# Side-chain replacements in a minibinder against a RusA family endodeoxyribonuclease

The target was a RusA family crossover junction endodeoxyribonuclease from Candidatus Tectomicrobia.

Target sequence: MEQSEKTASPVEQLDLVLPLPPSINHQYATVQGRRVLSRTGREFKALVAEEVSNWLEHHPLVDVTQFQRHYLALTITFYFKSVLRRDLDGGLKIAQDALCEALGVNDNLVVEIRLSKRVDRQYPRIAMHLTALAPGSVTLEEAGETCSISRIPEPRSGKRRRRRTPRSLEELAARHRWE

Starting minibinder sequence: MNLKINMDDMTFEEAHALAEKLAKDYFGKEVPLAPVQYPDILRHYYLVDDRYYTITFERDKENQ

All structures and outcomes described here were predicted by computation, and none was measured in the laboratory.

## 1. Pro32Tyr, Asp50Thr and Arg51Asn

The first mutant combined Pro32Tyr, Asp50Thr and Arg51Asn in the binder, and its predicted binding was weaker than that of the starting design. It could not be placed reliably on the target. Originally, loop residue Pro32 lay against the target's Lys81 and Pro124, Asp50 hydrogen-bonded to the target's His26, and Arg51 formed a salt bridge with the target's Glu43, although close to the like-charged Arg39. Losing these polar pairings may have been costly, but no single replacement could be blamed.

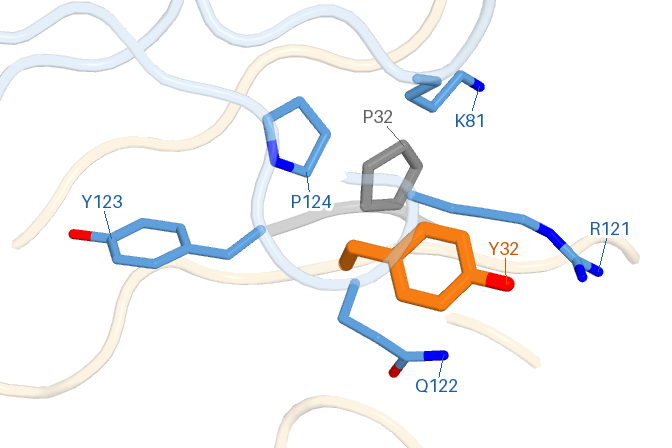
Pro32Tyr near target Lys81, Tyr123 and Pro124, with the old side chain gray, the new one orange and target residues blue. These views use one predicted model apiece and draw its polar contacts as dashes; the discussion ignores those that don't recur across predictions.

## 2. Ala34Tyr

Ala34Tyr left predicted affinity essentially unchanged. On the binder's second strand, alanine had only grazed the target, whereas tyrosine rested against the target's Tyr123, Pro124 and Arg125. The ring found room, but the added contact brought no evident benefit, and alanine stayed.

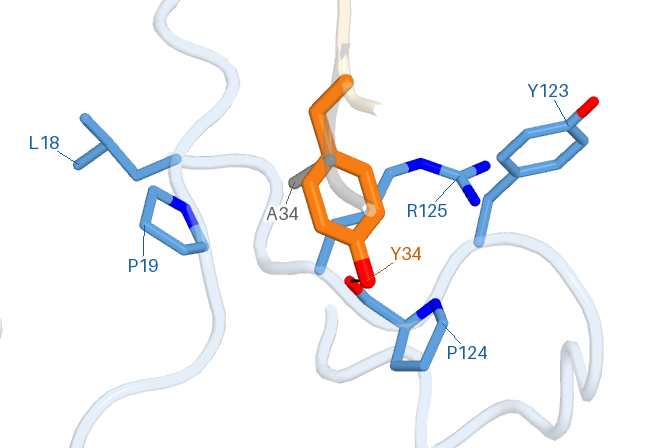
Ala34Tyr with target Leu18, Pro19, Tyr123, Pro124 and Arg125.

## 3. Pro32Trp

The Pro32Trp mutant scored about level with the starting design and was not retained. Tryptophan kept proline's contacts with the target's Lys81 and Pro124 and also reached Leu20. This loop position evidently tolerated a large aromatic group, which suggested that bulk here was not enough to explain the first mutant's result.

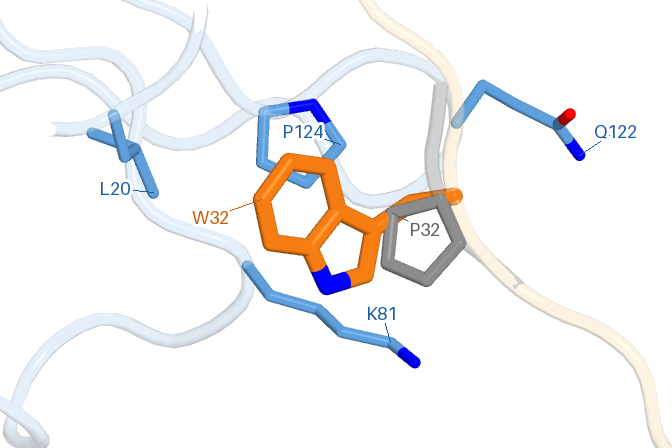
Pro32Trp with target Leu20, Lys81, Gln122 and Pro124, the old binder superposed on the new pose.

## 4. Tyr52Gln

Tyr52Gln was predicted to weaken binding, and the starting design remained the running best. Tyr52, on the binder's fourth strand, had nestled among the target's Pro19, Pro22, Thr40, Glu43, Phe44 and Leu47 while hydrogen-bonding to the backbone of Leu20. No trustworthy complex emerged with glutamine. Its smaller, flexible side chain probably could not match a ring that both filled this largely nonpolar site and presented a hydroxyl to the backbone.

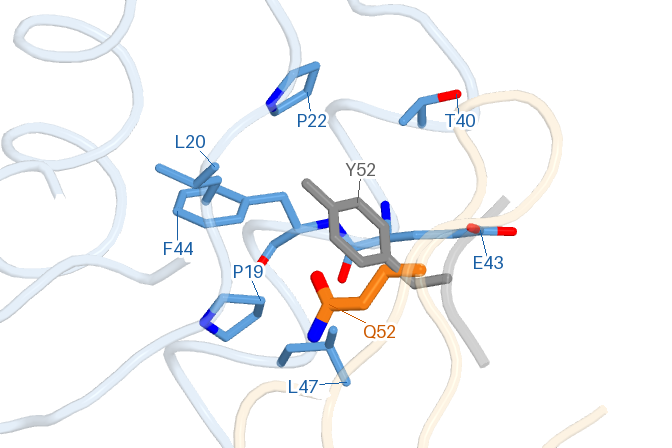
Tyr52Gln with target Pro19, Leu20, Pro22, Phe44 and Leu47, the mutant superposed on the earlier design's pose.

## 5. Pro35Arg, Tyr45Phe and Tyr52Ser

Predicted affinity decreased when Pro35Arg, Tyr45Phe and Tyr52Ser were introduced together, and all were discarded. The binding mode again became uncertain. The binder's Pro35 had leaned on the target's Tyr123, and its Tyr45 had hydrogen-bonded to the target's Glu51, which a phenylalanine side chain cannot do. Serine also removed the ring at position 52. That loss was a plausible cause, given the glutamine result, but the effects could not be separated.

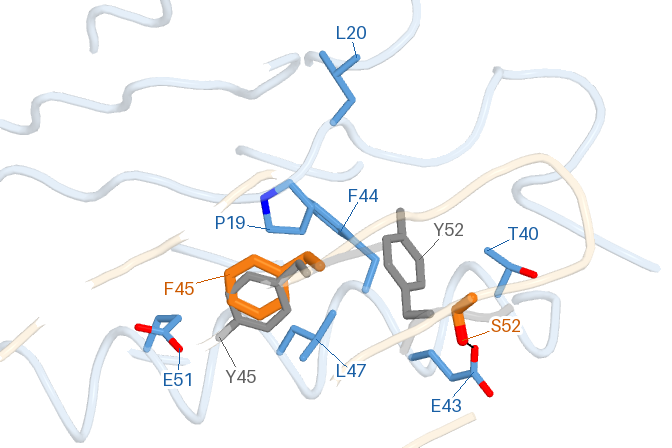
Tyr52Ser and Tyr45Phe with target Pro19, Leu20, Phe44, Leu47 and Glu51.

## 6. Glu20Gln

Glu20Gln made no appreciable difference to predicted binding and was not carried forward. Neither residue at this position in the binder's helix made lasting contact with the target, so the charge appeared dispensable. Elsewhere, the binder's Asp40 and Ile41 settled against the target's His58 without apparent advantage.

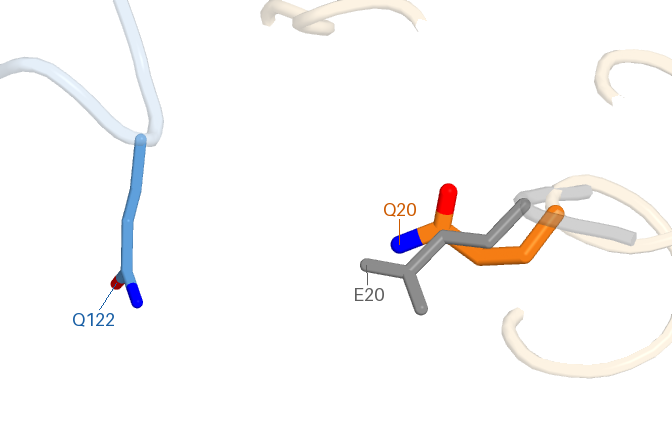
Glu20Gln with target Gln122.

## 7. Leu33Phe

With Leu33Phe, predicted binding was much stronger, and this mutant became the running best. Leucine in this binder loop had touched the target's Tyr123. Phenylalanine preserved that contact, and its backbone gained a hydrogen bond to the backbone of the target's Gln122. The flat ring may have seated better against the tyrosine, holding the two loops in a geometry that let their main chains pair.

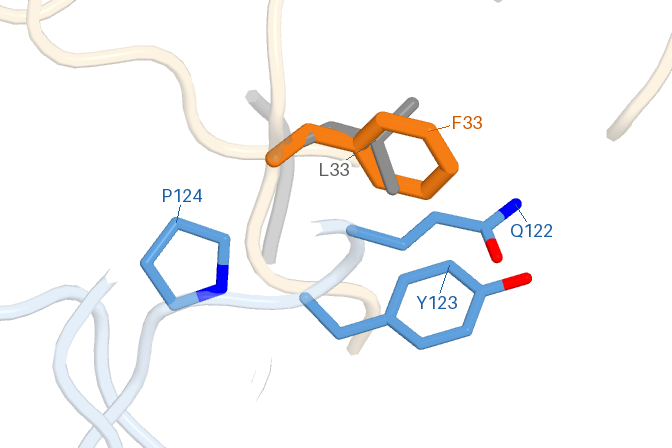
Leu33Phe with target Gln122, Tyr123 and Pro124.

## 8. Lys29Tyr

Adding Lys29Tyr increased predicted affinity, and the running best now carried both Phe33 and Tyr29. Neither lysine nor tyrosine at this binder loop position engaged the target consistently, and elsewhere the binder's Arg43 stopped packing against the target's Glu50. The contacts did not explain the gain; an effect on the loop's own conformation was one possibility.

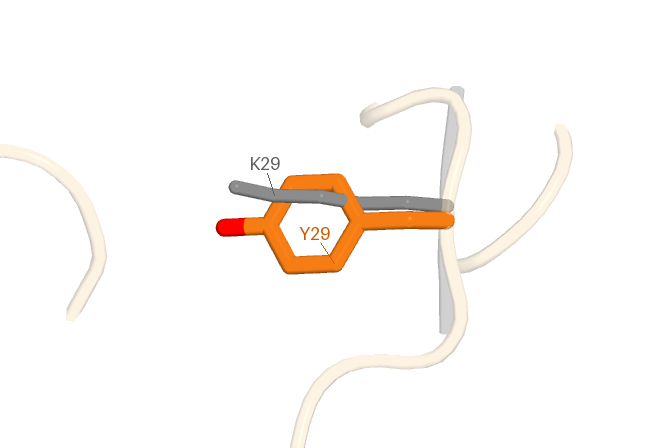
Lys29Tyr, the old binder superposed on the new pose, with no target residue near enough to be drawn.

## 9. Leu47Tyr

The Leu47Tyr mutant scored far below the running best and was set aside. The binder's Leu47, on the third strand, had only brushed the target's Leu20, Pro21 and Thr40. Tyrosine pressed against Thr40, while the binder's Pro32 lost contact with the target's Gln122. The larger ring may have crowded this part of the interface, although the modest contact changes hardly accounted for so large a drop.

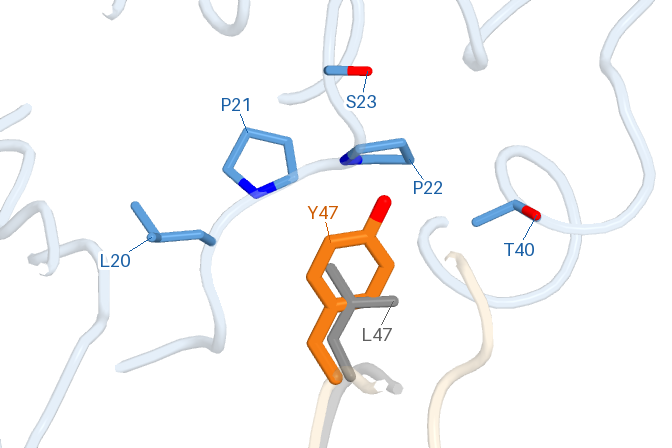
Leu47Tyr with target Leu20, Pro21, Pro22, Ser23 and Thr40.

## 10. Leu3Tyr

Predicted binding was about the same with Leu3Tyr, so leucine was kept. On the binder's first strand, Leu3 had rested on Arg177 and Trp178 in the target's C-terminal tail, whereas tyrosine found no stable partner. The binder's Ile5 also parted from the target's His176, and its Leu18 from the target's Leu169 and Leu172. These tail contacts therefore seemed to contribute little.

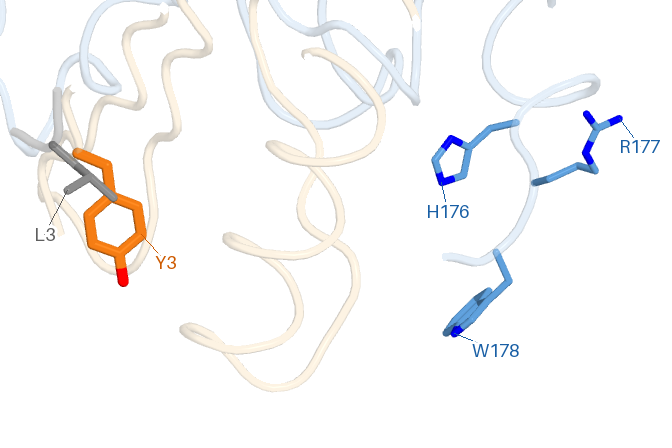
Leu3Tyr with target His176, Arg177 and Trp178.

## 11. Thr11His

Thr11His decreased predicted affinity and was rejected. This binder loop position had no persistent target contact with either residue, yet the pose shifted, and the binder's Leu3 and Ile5 separated from the target's tail. Similar separations had been harmless with Leu3Tyr, making them an incomplete explanation. Threonine often caps the start of a helix, and losing such a role might have unsettled the binder.

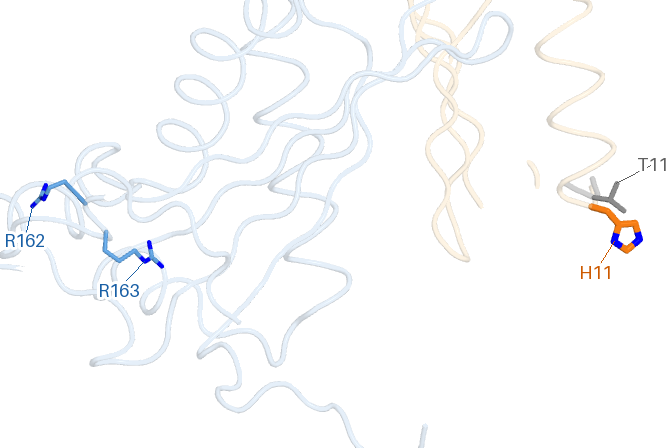
Thr11His with target Arg162 and Arg163.

## 12. Val36Thr

The Val36Thr mutant scored below the running best, and valine stayed. On the binder's second strand, valine had lain against the target's Val17. Threonine, similar in shape but polar, kept that contact and hydrogen-bonded to the target's Glu51. The binder's Tyr38 also gained a hydrogen bond to Glu51, while its Tyr45 no longer packed against that glutamate. The new bonds perhaps failed to repay the cost of shielding a hydroxyl from water and disturbing the existing arrangement.

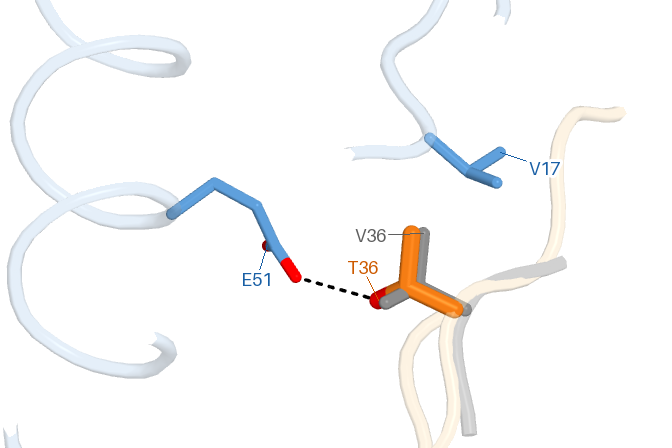
Val36Thr with target Val17 and Glu51.

## 13. Asp9Pro

Asp9Pro was predicted to weaken binding and was not adopted. Aspartate in this binder loop had made marginal contact with the target's Arg164, and proline made no sustained contact. The binder's Leu3 and Ile5 again left the target's tail. Proline may have constrained the loop unfavorably or removed a weak charge attraction, but the contacts did not establish a cause.

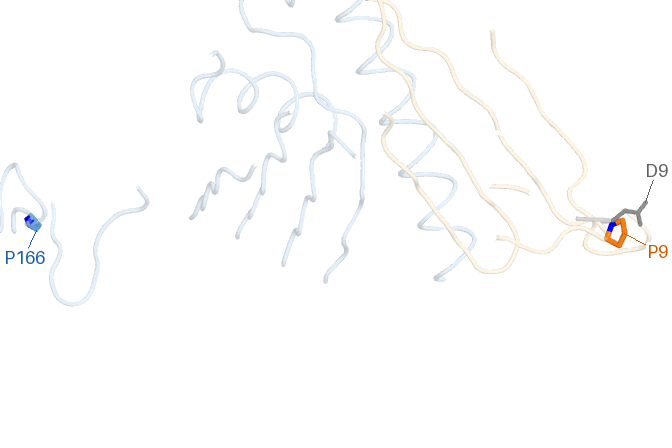
Asp9Pro with target Pro166.

## 14. Tyr45Ile

Predicted binding was weaker with Tyr45Ile, leaving the running best unchanged. Tyrosine on the binder's third strand had spanned the target's Pro19, Leu47 and Glu51 and hydrogen-bonded to the glutamate. Isoleucine reached only Pro19. Gains elsewhere, including a salt bridge from the binder's Lys61 to the target's Glu57, did not compensate. The site appeared to suit tyrosine's combination of a broad nonpolar face and a polar tip.

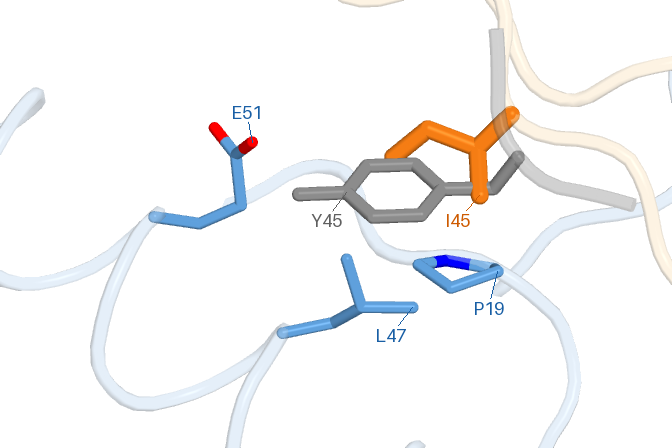
Tyr45Ile with target Pro19, Leu47 and Glu51.

## 15. Lys24Leu, Pro32Gly and Glu58Thr

Together, Lys24Leu, Pro32Gly and Glu58Thr increased predicted affinity, and all three entered the running best. Binder positions 24, in the helix, and 58, on the fourth strand, had no regular target partner before or afterward. Pro32 had lain against the target's Lys81, Gln122 and Pro124, whereas glycine only skimmed Arg121, Gln122 and Pro124. Glycine's flexibility might have eased the fit of neighboring Phe33, but the contacts offered no clear explanation, and no replacement could be credited individually.

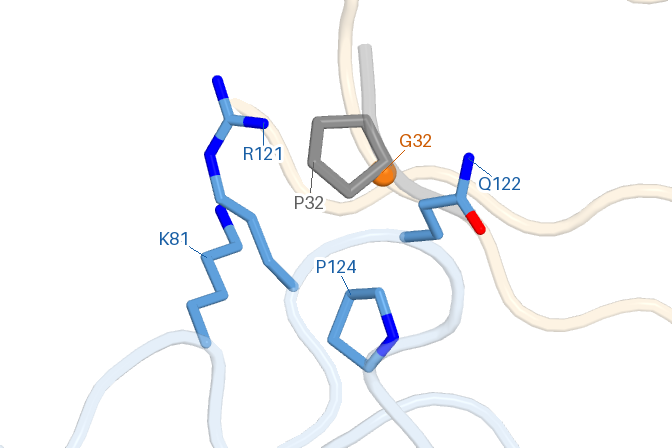
Pro32Gly with target Lys81, Arg121, Gln122 and Pro124.

## 16. Ile41Met

Ile41Met scored below the running best and was dropped. Both side chains, on the binder's third strand, made only glancing contact with the target's Asn54 and His58, so the interface did not explain the difference. The β-branched isoleucine may have supported the strand better than flexible methionine.

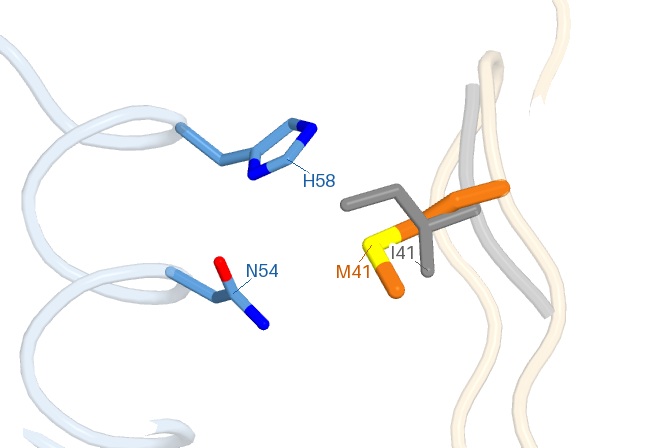
Ile41Met with target Asn54 and His58.

## The final design and the target's preferences

The best design overall carried Lys24Leu, Lys29Tyr, Pro32Gly, Leu33Phe and Glu58Thr. Its predicted binding was much stronger than that of the starting design, and its interface was modelled with confidence.

Final minibinder sequence: MNLKINMDDMTFEEAHALAEKLALDYFGYEVGFAPVQYPDILRHYYLVDDRYYTITFTRDKENQ

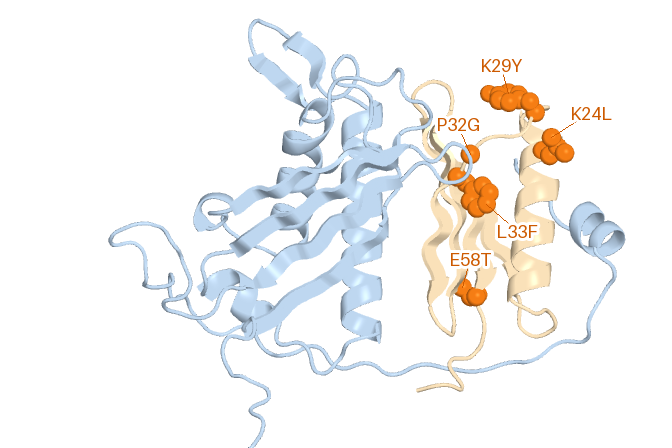
The final complex, with the target pale blue, the binder pale orange and side chains that differ from the start as orange spheres.

The predictions favored aromatic side chains at three binder positions. Phe33 met the target's Tyr123 and paired through its backbone with Gln122. Tyr52 filled the site around the target's Pro19, Pro22 and Phe44 and hydrogen-bonded to the Leu20 backbone. Tyr45 covered the target's Pro19 and Leu47 and hydrogen-bonded to Glu51. Nearby, the binder fared better with nonpolar valine at 36, leucine at 47 and isoleucine at 41.

Charged binder residues bordered these sites: Arg43 paired with the target's Glu50 and Glu51, Arg51 with Glu43, Asp50 with His26, and Asp40 with His58. None was tested alone. The binder's helix and neighboring strands also met the target's tail, from Leu169 to Trp178, though some of those contacts appeared dispensable.

Away from direct contact, the predictions favored Tyr29, the original Asp9 and Thr11, and, as a set, Leu24, Gly32 and Thr58. They argued against removing the rings at 45 or 52, placing a bulky tyrosine at 47, or adding polarity at 36. Larger rings at 32 or 34 added contact without increasing predicted affinity.